The starting design is an antibody Fv modelled against acylphosphatase. All structures and outcomes described here come from computation, not from experiment.

Target sequence: MKQAQHFFISGRVQGVGFRWATCNRAIDLQLTGWVRNLSDGRVEVWAEGEALSLAHLAEWLKHGPSTARVEGLSESMVEAKNYKDFREIA

Starting design: VH: QVQLVQSGAEVKKPGASVKVSCKGSGYTISSYGMHWVRQAPGQRLEWIGEIYAEIYLERYNQKFKGRVTLTVDISASTAYMELSSLRSEDTAVYYCARSNDKLGALDIWGQGTLVTVSS VL: DVVMTQSPLSLPVTPGEPASISCRSSQSLVEGDSNSYLNWYLQKPGQSPQLLIYGASNRFSGVPDRFSGSGSGTDFTLKISRVEAEDVGVYYCMQSDNDSLTFGQGTKVEIK

Computed backbone of the complex, before any changes:
């Protein structure tokens, strides 16, 4: 059953390859959605797919790529929008 | 061919509102972000905001938050920017521009709409 | 906001000569191995801006190969290998690295 989650990630998470790494991880987990930088310094992620895959993504986001320092993760369940792929957006 | 065609020039008094339209053809308007950018005479380009209907995204330059509303009529393939409480400083050419999602570049621009605010 | 600073602001050129425009951002625009969130536009006199370069170095479709972009991190350059009369106008860099897009001041290129 398809579910959707919305994440905000804080810390040293911009300029460190976070969006690219998130795309690769989400694609490997067969998730769809998007990732972007916010002007307040956070990264925002919307992901849709199987509940287990979303749980794996959430756990990975707590750490991010080795170049990042994640200080916080906010997550909430949201209504799926049925995105067709996973991409970076501006 | 992908094209953005904007509504014609507007002359407004301070305190009024203006609504500029941007009709897209040759593509599905809701599948790309639509940005609004303005240019006051002799000034640099200034980003106003973005609406991306497919992903339910609206974002605004904080300078304009509270005065700008972005909407899309998908059935009419038309985006709109409404700016309220106009001031003389809002005199500018207003552009719509599509993001191609390749690193956020604005690949297609409308022809621009001159909005003049004068007493 | 990410501040974008261009230099020079005015660039008179002789046709056939190279031209170079610098753009500096107040924070890094690099993402991953090769992504740079820096874009270049040309606004010809009386026209809308048009995309030239995206991702710091990728020429947009239809842009002549005399235009090239380079740089990473905070320092970026647009080069025109041999300026032509049709290249006059104002060149803008823009960062698209976050949800608050910002432009440089513009560089006016004109024939001297």
């Amino acid at each position: 059953m398809k579910q959707a989650q919305h994440f905000f990630i804080s810390g040293r998470v911009q300029g460190v390859g976070f969006r690219w790494a998130t795309c690769n991880r989400a694609i490997d987990l067969q998730l769809t959605g998007w990732v972007r930088n916010l002007s307040d310094g956070r990264v925002e992620v919307w992901a849709e797919g199987e509940a287990l895959s979303l749980a794996h993504l959430a756990e990975w986001l707590k750490h991010g790529p080795s170049t990042a320092r994640v200080e916080g993760l906010s997550e909430s369940m949201v209504e799926a929008k049925n995105y067709k792929d996973f991409r970076e957006i501006a | 061919q992908v094209q953005l065609v904007q509504s014609g020039a507007e002359v407004k008094k301070p305190g009024a509102s203006v609504k500029v339209s941007c009709k897209g053809s040759g593509y599905t308007i809701s599948s790309y972000g639509m940005h609004w950018v303005r240019q006051a005479p002799g000034q640099r380009l200034e980003w106003i905001g973005e609406i991306y209907a497919e992903i339910y995204l609206e974002r605004y330059n904080q300078k304009f938050k509270g005065r700008v509303t972005l909407t899309v009529d998908i059935s009419a393939s038309t985006a709109y920017m409404e700016l309220s409480s106009l001031r003389s400083e809002d005199t500018a050419v207003y552009y719509c521009a599509r993001s191609n999602d390749k690193l956020g570049a604005l690949d297609i621009w409308g022809q621009g709409t001159l909005v003049t605010v004068s007493s | 906001d990410v501040v974008m600073t261009q230099s020079p602001l005015s660039l008179p050129v002789t046709p056939g000569e190279p031209a170079s425009i610098s753009c500096r951002s107040s924070q890094s625009l690099v993402e991953g191995d090769s992504n740079s969130y820096l874009n270049w536009y040309l606004q010809k006199p009386g026209q809308s801006p048009q995309l030239l370069i995206y991702g710091a170095s990728n020429r947009f479709s239809g842009v002549p190969d005399r235009f090239s972009g380079s740089g990473s991190g905070t320092d970026f350059t647009l080069k025109i290998s041999r300026v032509e009369a049709e290249d006059v106008g104002v060149y803008y860099c823009m960062q698209s690295d976050n949800d608050s897009l910002t432009f440089g001041q513009g560089t006016k290129v004109e024939i001297k």

Numbering runs sequentially along each chain. Binder residues are marked VH or VL, and unmarked residues belong to the target.

On the heavy-chain side, VH Tyr52 and VH Asp101 hold the target's Arg87 through a hydrogen bond and a salt bridge, while VH Ile55 lies against Tyr83 and Ile89. On the light-chain side, VL Glu31, VL Tyr37 and VL Asp97 gather around Arg19, and CDR-L3 runs along the target from Asn37 to Ser39.

## Step 1: VH I55L

For the VH I55L variant, the interface is predicted to bind better. In CDR-H2, the isoleucine rests on Tyr83 and Ile89 and makes a backbone hydrogen bond to Tyr83. Leucine gives up that bond but keeps both packing partners and reaches Trp34, which VH Leu57 now contacts too. Moving the side-chain branch outward probably suits this hydrophobic patch. The change is carried forward.

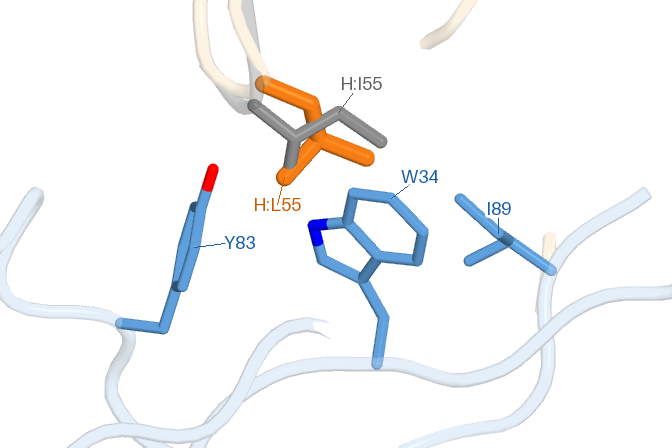
VH I55L, with the old side chain in gray, the new one in orange, and target Trp34, Tyr83 and Ile89 in blue. Each close-up shows one of several predicted models, with close polar atoms joined by dashes; the discussion ignores those that don't recur across predictions.

## Step 2: VL E31K

The VL E31K variant is likely to bind far less avidly than the parent sequence. Although close to Glu88, this CDR-L1 glutamate forms a salt bridge with Arg19 and hydrogen bonds to the backbone of Arg19 and Trp20. The lysine cannot be placed reliably. It plausibly forfeits those bonds while bringing positive charge toward Arg19. Glutamate stays.

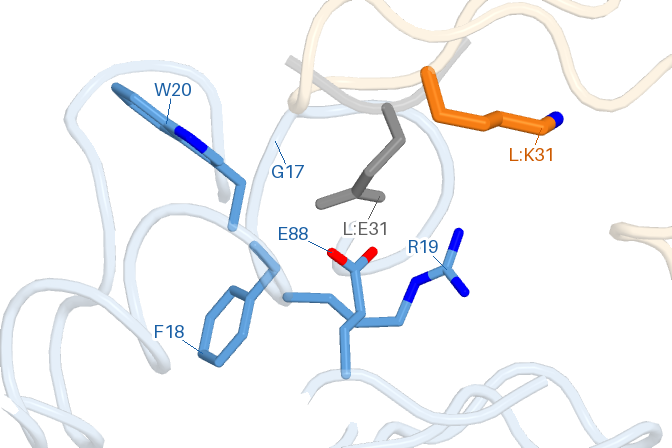
VL E31K with target Gly17, Phe18, Arg19, Trp20 and Glu88.

## Step 3: VH R59K

VH R59K is predicted to stabilize the complex. The CDR-H2 arginine pairs with Glu44 but also presses against the like-charged Arg36. Lysine leaves both and only grazes Ser39. Meanwhile, VL Asp99 gains packing and a salt bridge with Arg36, and VL Glu31 bonds to the Gly17 backbone. Freeing Arg36 for an acidic partner seems to outweigh the lost ion pair. Lysine joins the parent sequence.

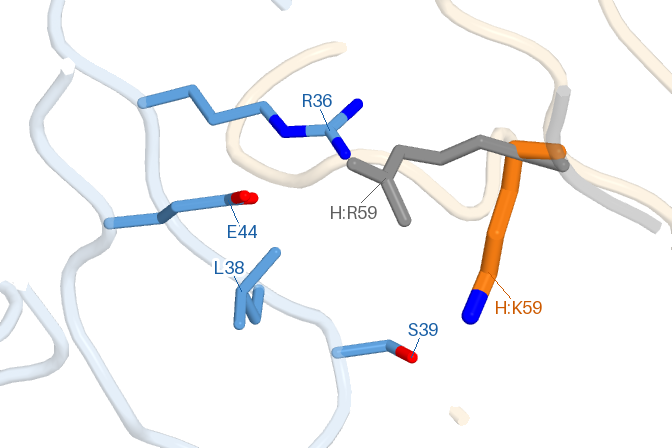
VH R59K with target Arg36, Leu38, Ser39 and Glu44.

## Step 4: VL Y37N

The binder with VL Y37N is expected to bind much less avidly than the parent sequence. The CDR-L1 tyrosine lies against Arg19 and Glu88 and hydrogen bonds to the latter. Asparagine has no well-defined position in the model, and is probably too short to replace either the ring or its hydroxyl. Tyrosine is kept.

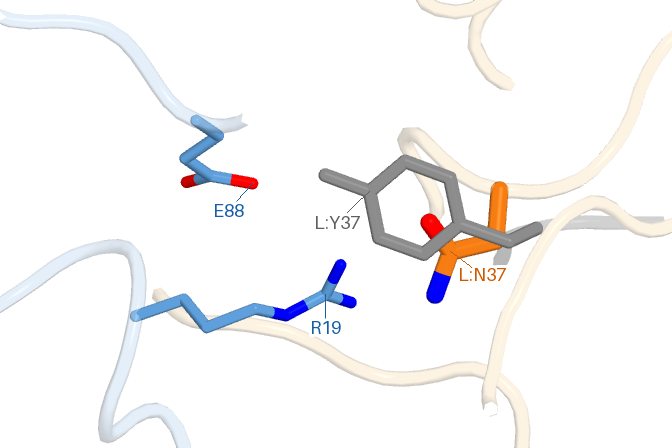
VL Y37N with target Arg19 and Glu88.

## Step 5: VH S99I/VL S100L

For the VH S99I/VL S100L variant, the modelled interface binds better. In CDR-H3, a serine with no lasting target contact becomes an isoleucine that brushes Ala90. In CDR-L3, a serine that hardly reaches Ser39 becomes a leucine that sits against it. Extra nonpolar bulk may fill space at the interface, but neither change can be credited alone. Both are carried forward.

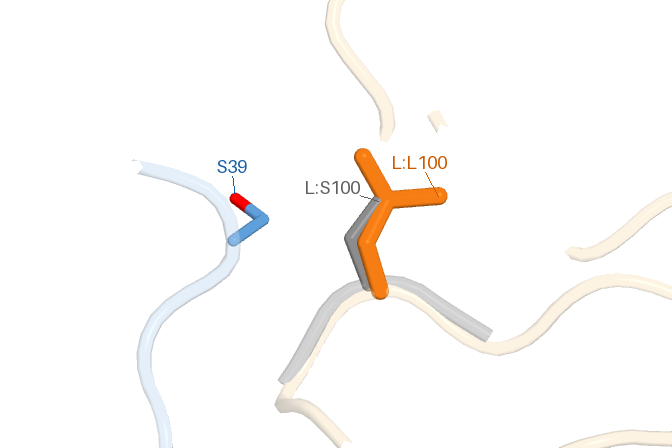
VL S100L with target Ser39.

## Step 6: VL V30S

The VL V30S variant is predicted to bind more avidly than the parent sequence. Valine and serine alike only skim Gly15 from CDR-L1, so direct contact does not explain the gain. Next door, VL Glu31 settles against Gly15 and loses its packing and backbone bond with Arg19, while VH Glu54 gains a backbone hydrogen bond to Tyr83. The benefit may therefore be indirect. Serine is adopted.

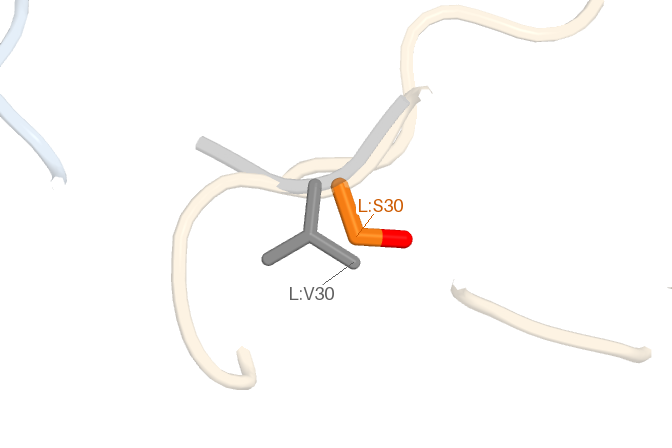
Close-up of VL V30S.

## Step 7: VH I99Y/VL S96L

The computed outcome of VH I99Y/VL S96L is a strongly destabilized complex. The CDR-H3 tyrosine makes fuller contact with Ala90 than isoleucine does, while the CDR-L3 leucine loses the serine's faint contact with that residue. VH Leu57 no longer rests on Arg36, nor VH Asp101 on Ile89, and the backbone bond to Tyr83 passes from VH Glu54 to VH Leu55. The added bulk may push neighbors out of place, though the two changes cannot be separated here. Neither is kept.

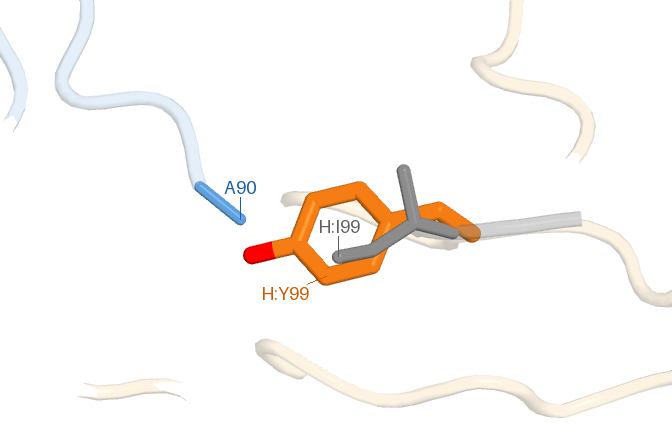
VH I99Y with target Ala90.

## Step 8: VL S96N

For the VL S96N variant, predicted binding is worse. Asparagine, like serine, just reaches Ala90, and the Tyr83 bond again moves from VH Glu54 to VH Leu55. These contacts offer no clear explanation, although this step and the previous one would both fit a site with little spare room. Serine remains.

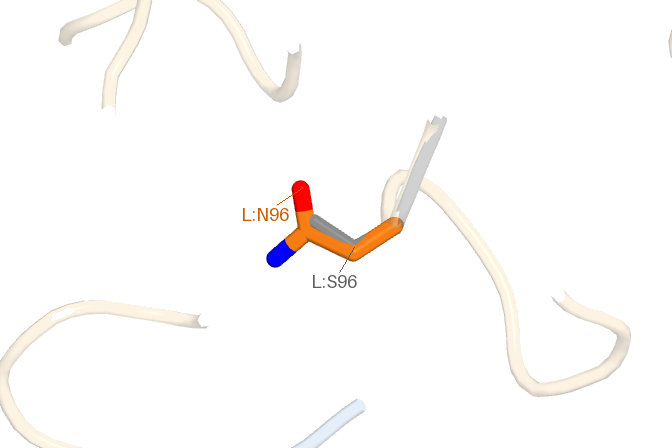
Close-up of VL S96N.

## Step 9: VH S31T

The VH S31T variant is likely to bind about as well as the parent sequence. Either residue at this CDR-H1 position makes only glancing contact with Arg87, so the extra methyl group appears to have little to act on. The change is not carried forward.

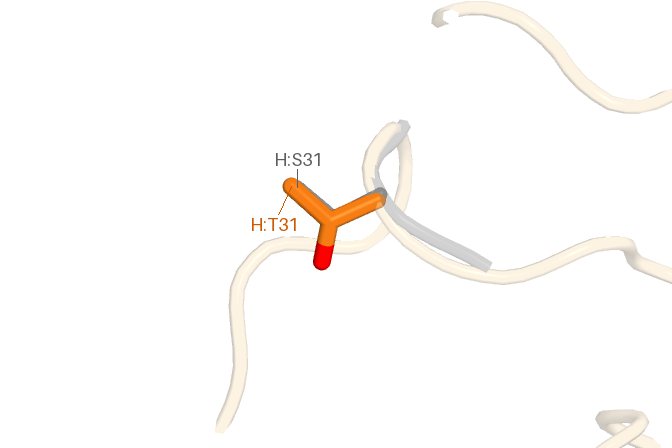
Close-up of VH S31T.

## Step 10: VL E31I

The binder with VL E31I is expected to bind less avidly than the parent sequence. The glutamate now lies against Gly15 and Gly17, hydrogen bonds to their backbones and retains its salt bridge with Arg19. An isoleucine side chain can form none of these bonds and merely brushes Gly17. Together with the lysine result, this suggests that the site depends on the carboxylate. Glutamate is retained.

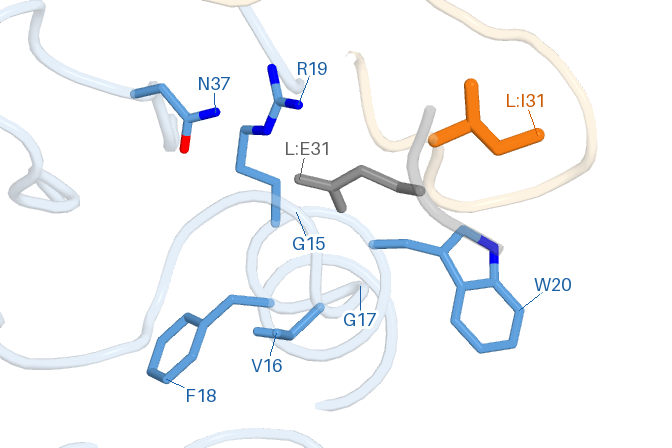
VL E31I with target Gly15, Val16, Gly17, Phe18, Arg19, Trp20 and Asn37.

## Step 11: VL N98S

VL N98S destabilizes the modelled complex. The CDR-L3 asparagine fits against Asn37 and Ser39, whereas serine makes only marginal contact with Asn37, Leu38, Ser39 and Ala90. The shorter side chain probably leaves this stretch loosely packed. Asparagine stays.

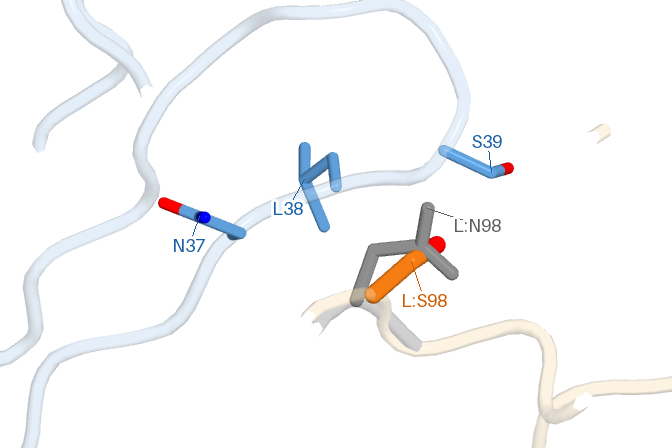
VL N98S with target Asn37, Leu38 and Ser39.

## Step 12: VH Y56F

The binder with VH Y56F is predicted to bind about as avidly as the parent sequence. Both rings lie against Lys81 from CDR-H2, which suggests that the hydroxyl contributes little. The parent sequence keeps tyrosine.

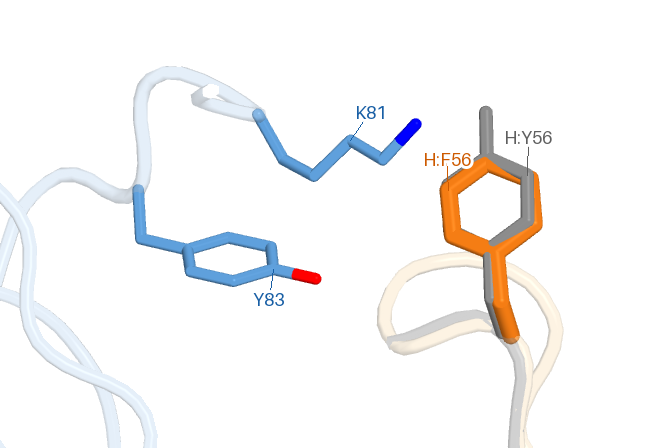
VH Y56F with target Lys81 and Tyr83.

## Step 13: VH L57D

For the VH L57D variant, the interface is computed to bind worse. The CDR-H2 leucine covers Trp34 and Arg36, and aspartate trades that packing for a salt bridge with Arg36. VH Lys59 now sits near the like-charged Arg36. VL Asp99 loses its packing with Arg36, VL Tyr37 its packing with Glu88, and VH Glu54 its bond to Tyr83. The new ion pair apparently does not repay the lost nonpolar contact. Leucine is kept.

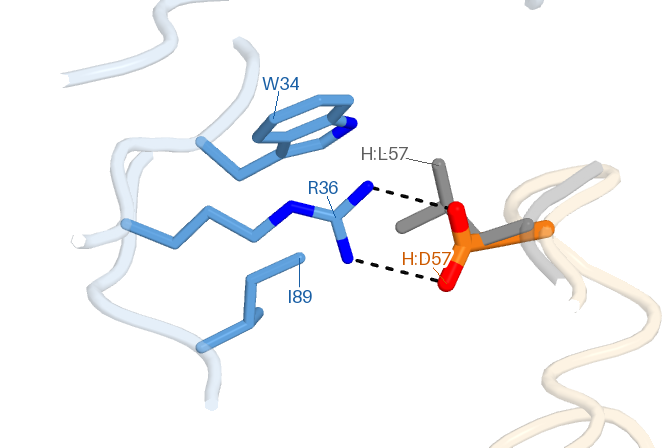
VH L57D with target Trp34, Arg36 and Ile89.

## Step 14: VH Y56D

The VH Y56D variant is likely to bind about as well as the parent sequence. A salt bridge to Lys81 replaces the ring's packing, in what seems an even trade. The bond from VH Glu54 to Tyr83 disappears here too, so its loss alone is unlikely to explain the earlier setbacks. The change is not adopted.

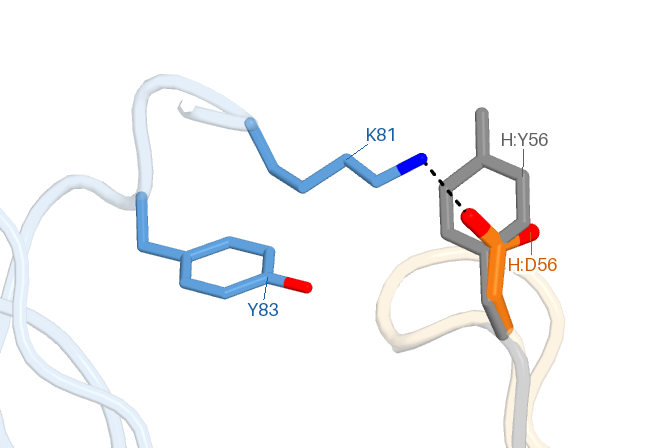
VH Y56D with target Lys81 and Tyr83.

## Step 15: VH Y52W

VH Y52W is predicted to destabilize the complex greatly. The CDR-H2 tyrosine hydrogen bonds to Arg87. Tryptophan loses that bond and leans on Ile89 instead, and VH Glu54 again lets go of Tyr83. An indole has no equivalent of the hydroxyl to accept a bond from arginine, and its size may also fit poorly. Tyrosine remains.

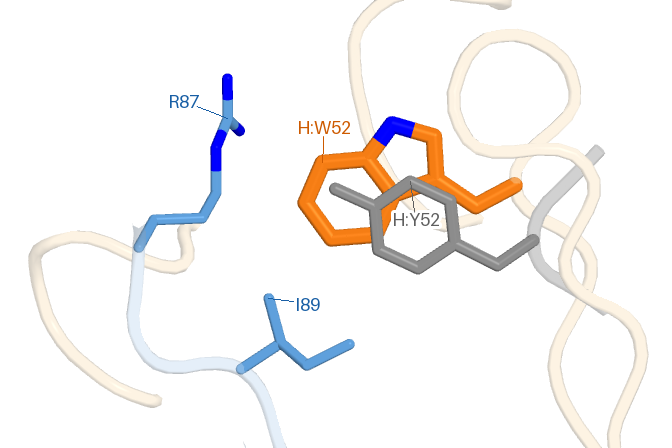
VH Y52W with target Arg87 and Ile89.

## The resulting design and what the target favors

The best design is the one from step 6, carrying VH I55L/R59K/S99I and VL V30S/S100L. It is predicted to bind far better than the starting design, and its interface is modelled with confidence.

Final design: VH: QVQLVQSGAEVKKPGASVKVSCKGSGYTISSYGMHWVRQAPGQRLEWIGEIYAELYLEKYNQKFKGRVTLTVDISASTAYMELSSLRSEDTAVYYCARINDKLGALDIWGQGTLVTVSS VL: DVVMTQSPLSLPVTPGEPASISCRSSQSLSEGDSNSYLNWYLQKPGQSPQLLIYGASNRFSGVPDRFSGSGSGTDFTLKISRVEAEDVGVYYCMQSDNDLLTFGQGTKVEIK

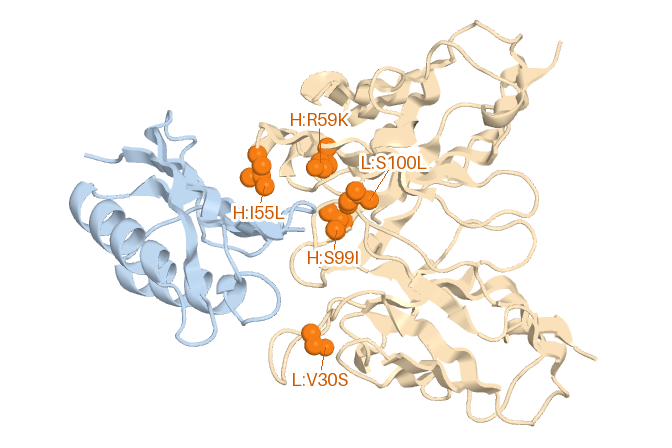
The whole final complex, with the target in pale blue, the binder in pale orange and the side chains that differ from the start as orange spheres.

The predictions favor a binder that meets the target's arginines with acids and tyrosines. Arg19 takes VL Glu31 and VL Asp97, with VL Tyr37 spanning it and Glu88. Arg87 takes VH Tyr52 and VH Asp101, and Arg36 takes VL Asp99. Substitutions support the roles of the glutamate and both tyrosines, while the case for the aspartates rests on modelled contacts alone.

They also favor leucines at VH 55 and VH 57 over the patch around Trp34, and asparagine at VL 98 against Asn37 and Ser39. Lysine is preferred to arginine at VH 59 and serine to valine at VL 30, and VH Ile99 and VL Leu100 help when introduced together. VH 31 and VH 56 tolerate the changes tried.

The predictions argue against removing the acid at VL 31, replacing the tyrosines at VL 37 and VH 52, or trading packing for charge at VH 57. They also disfavor enlarging VL Ser96, whether alone or alongside a bulky ring at VH 99.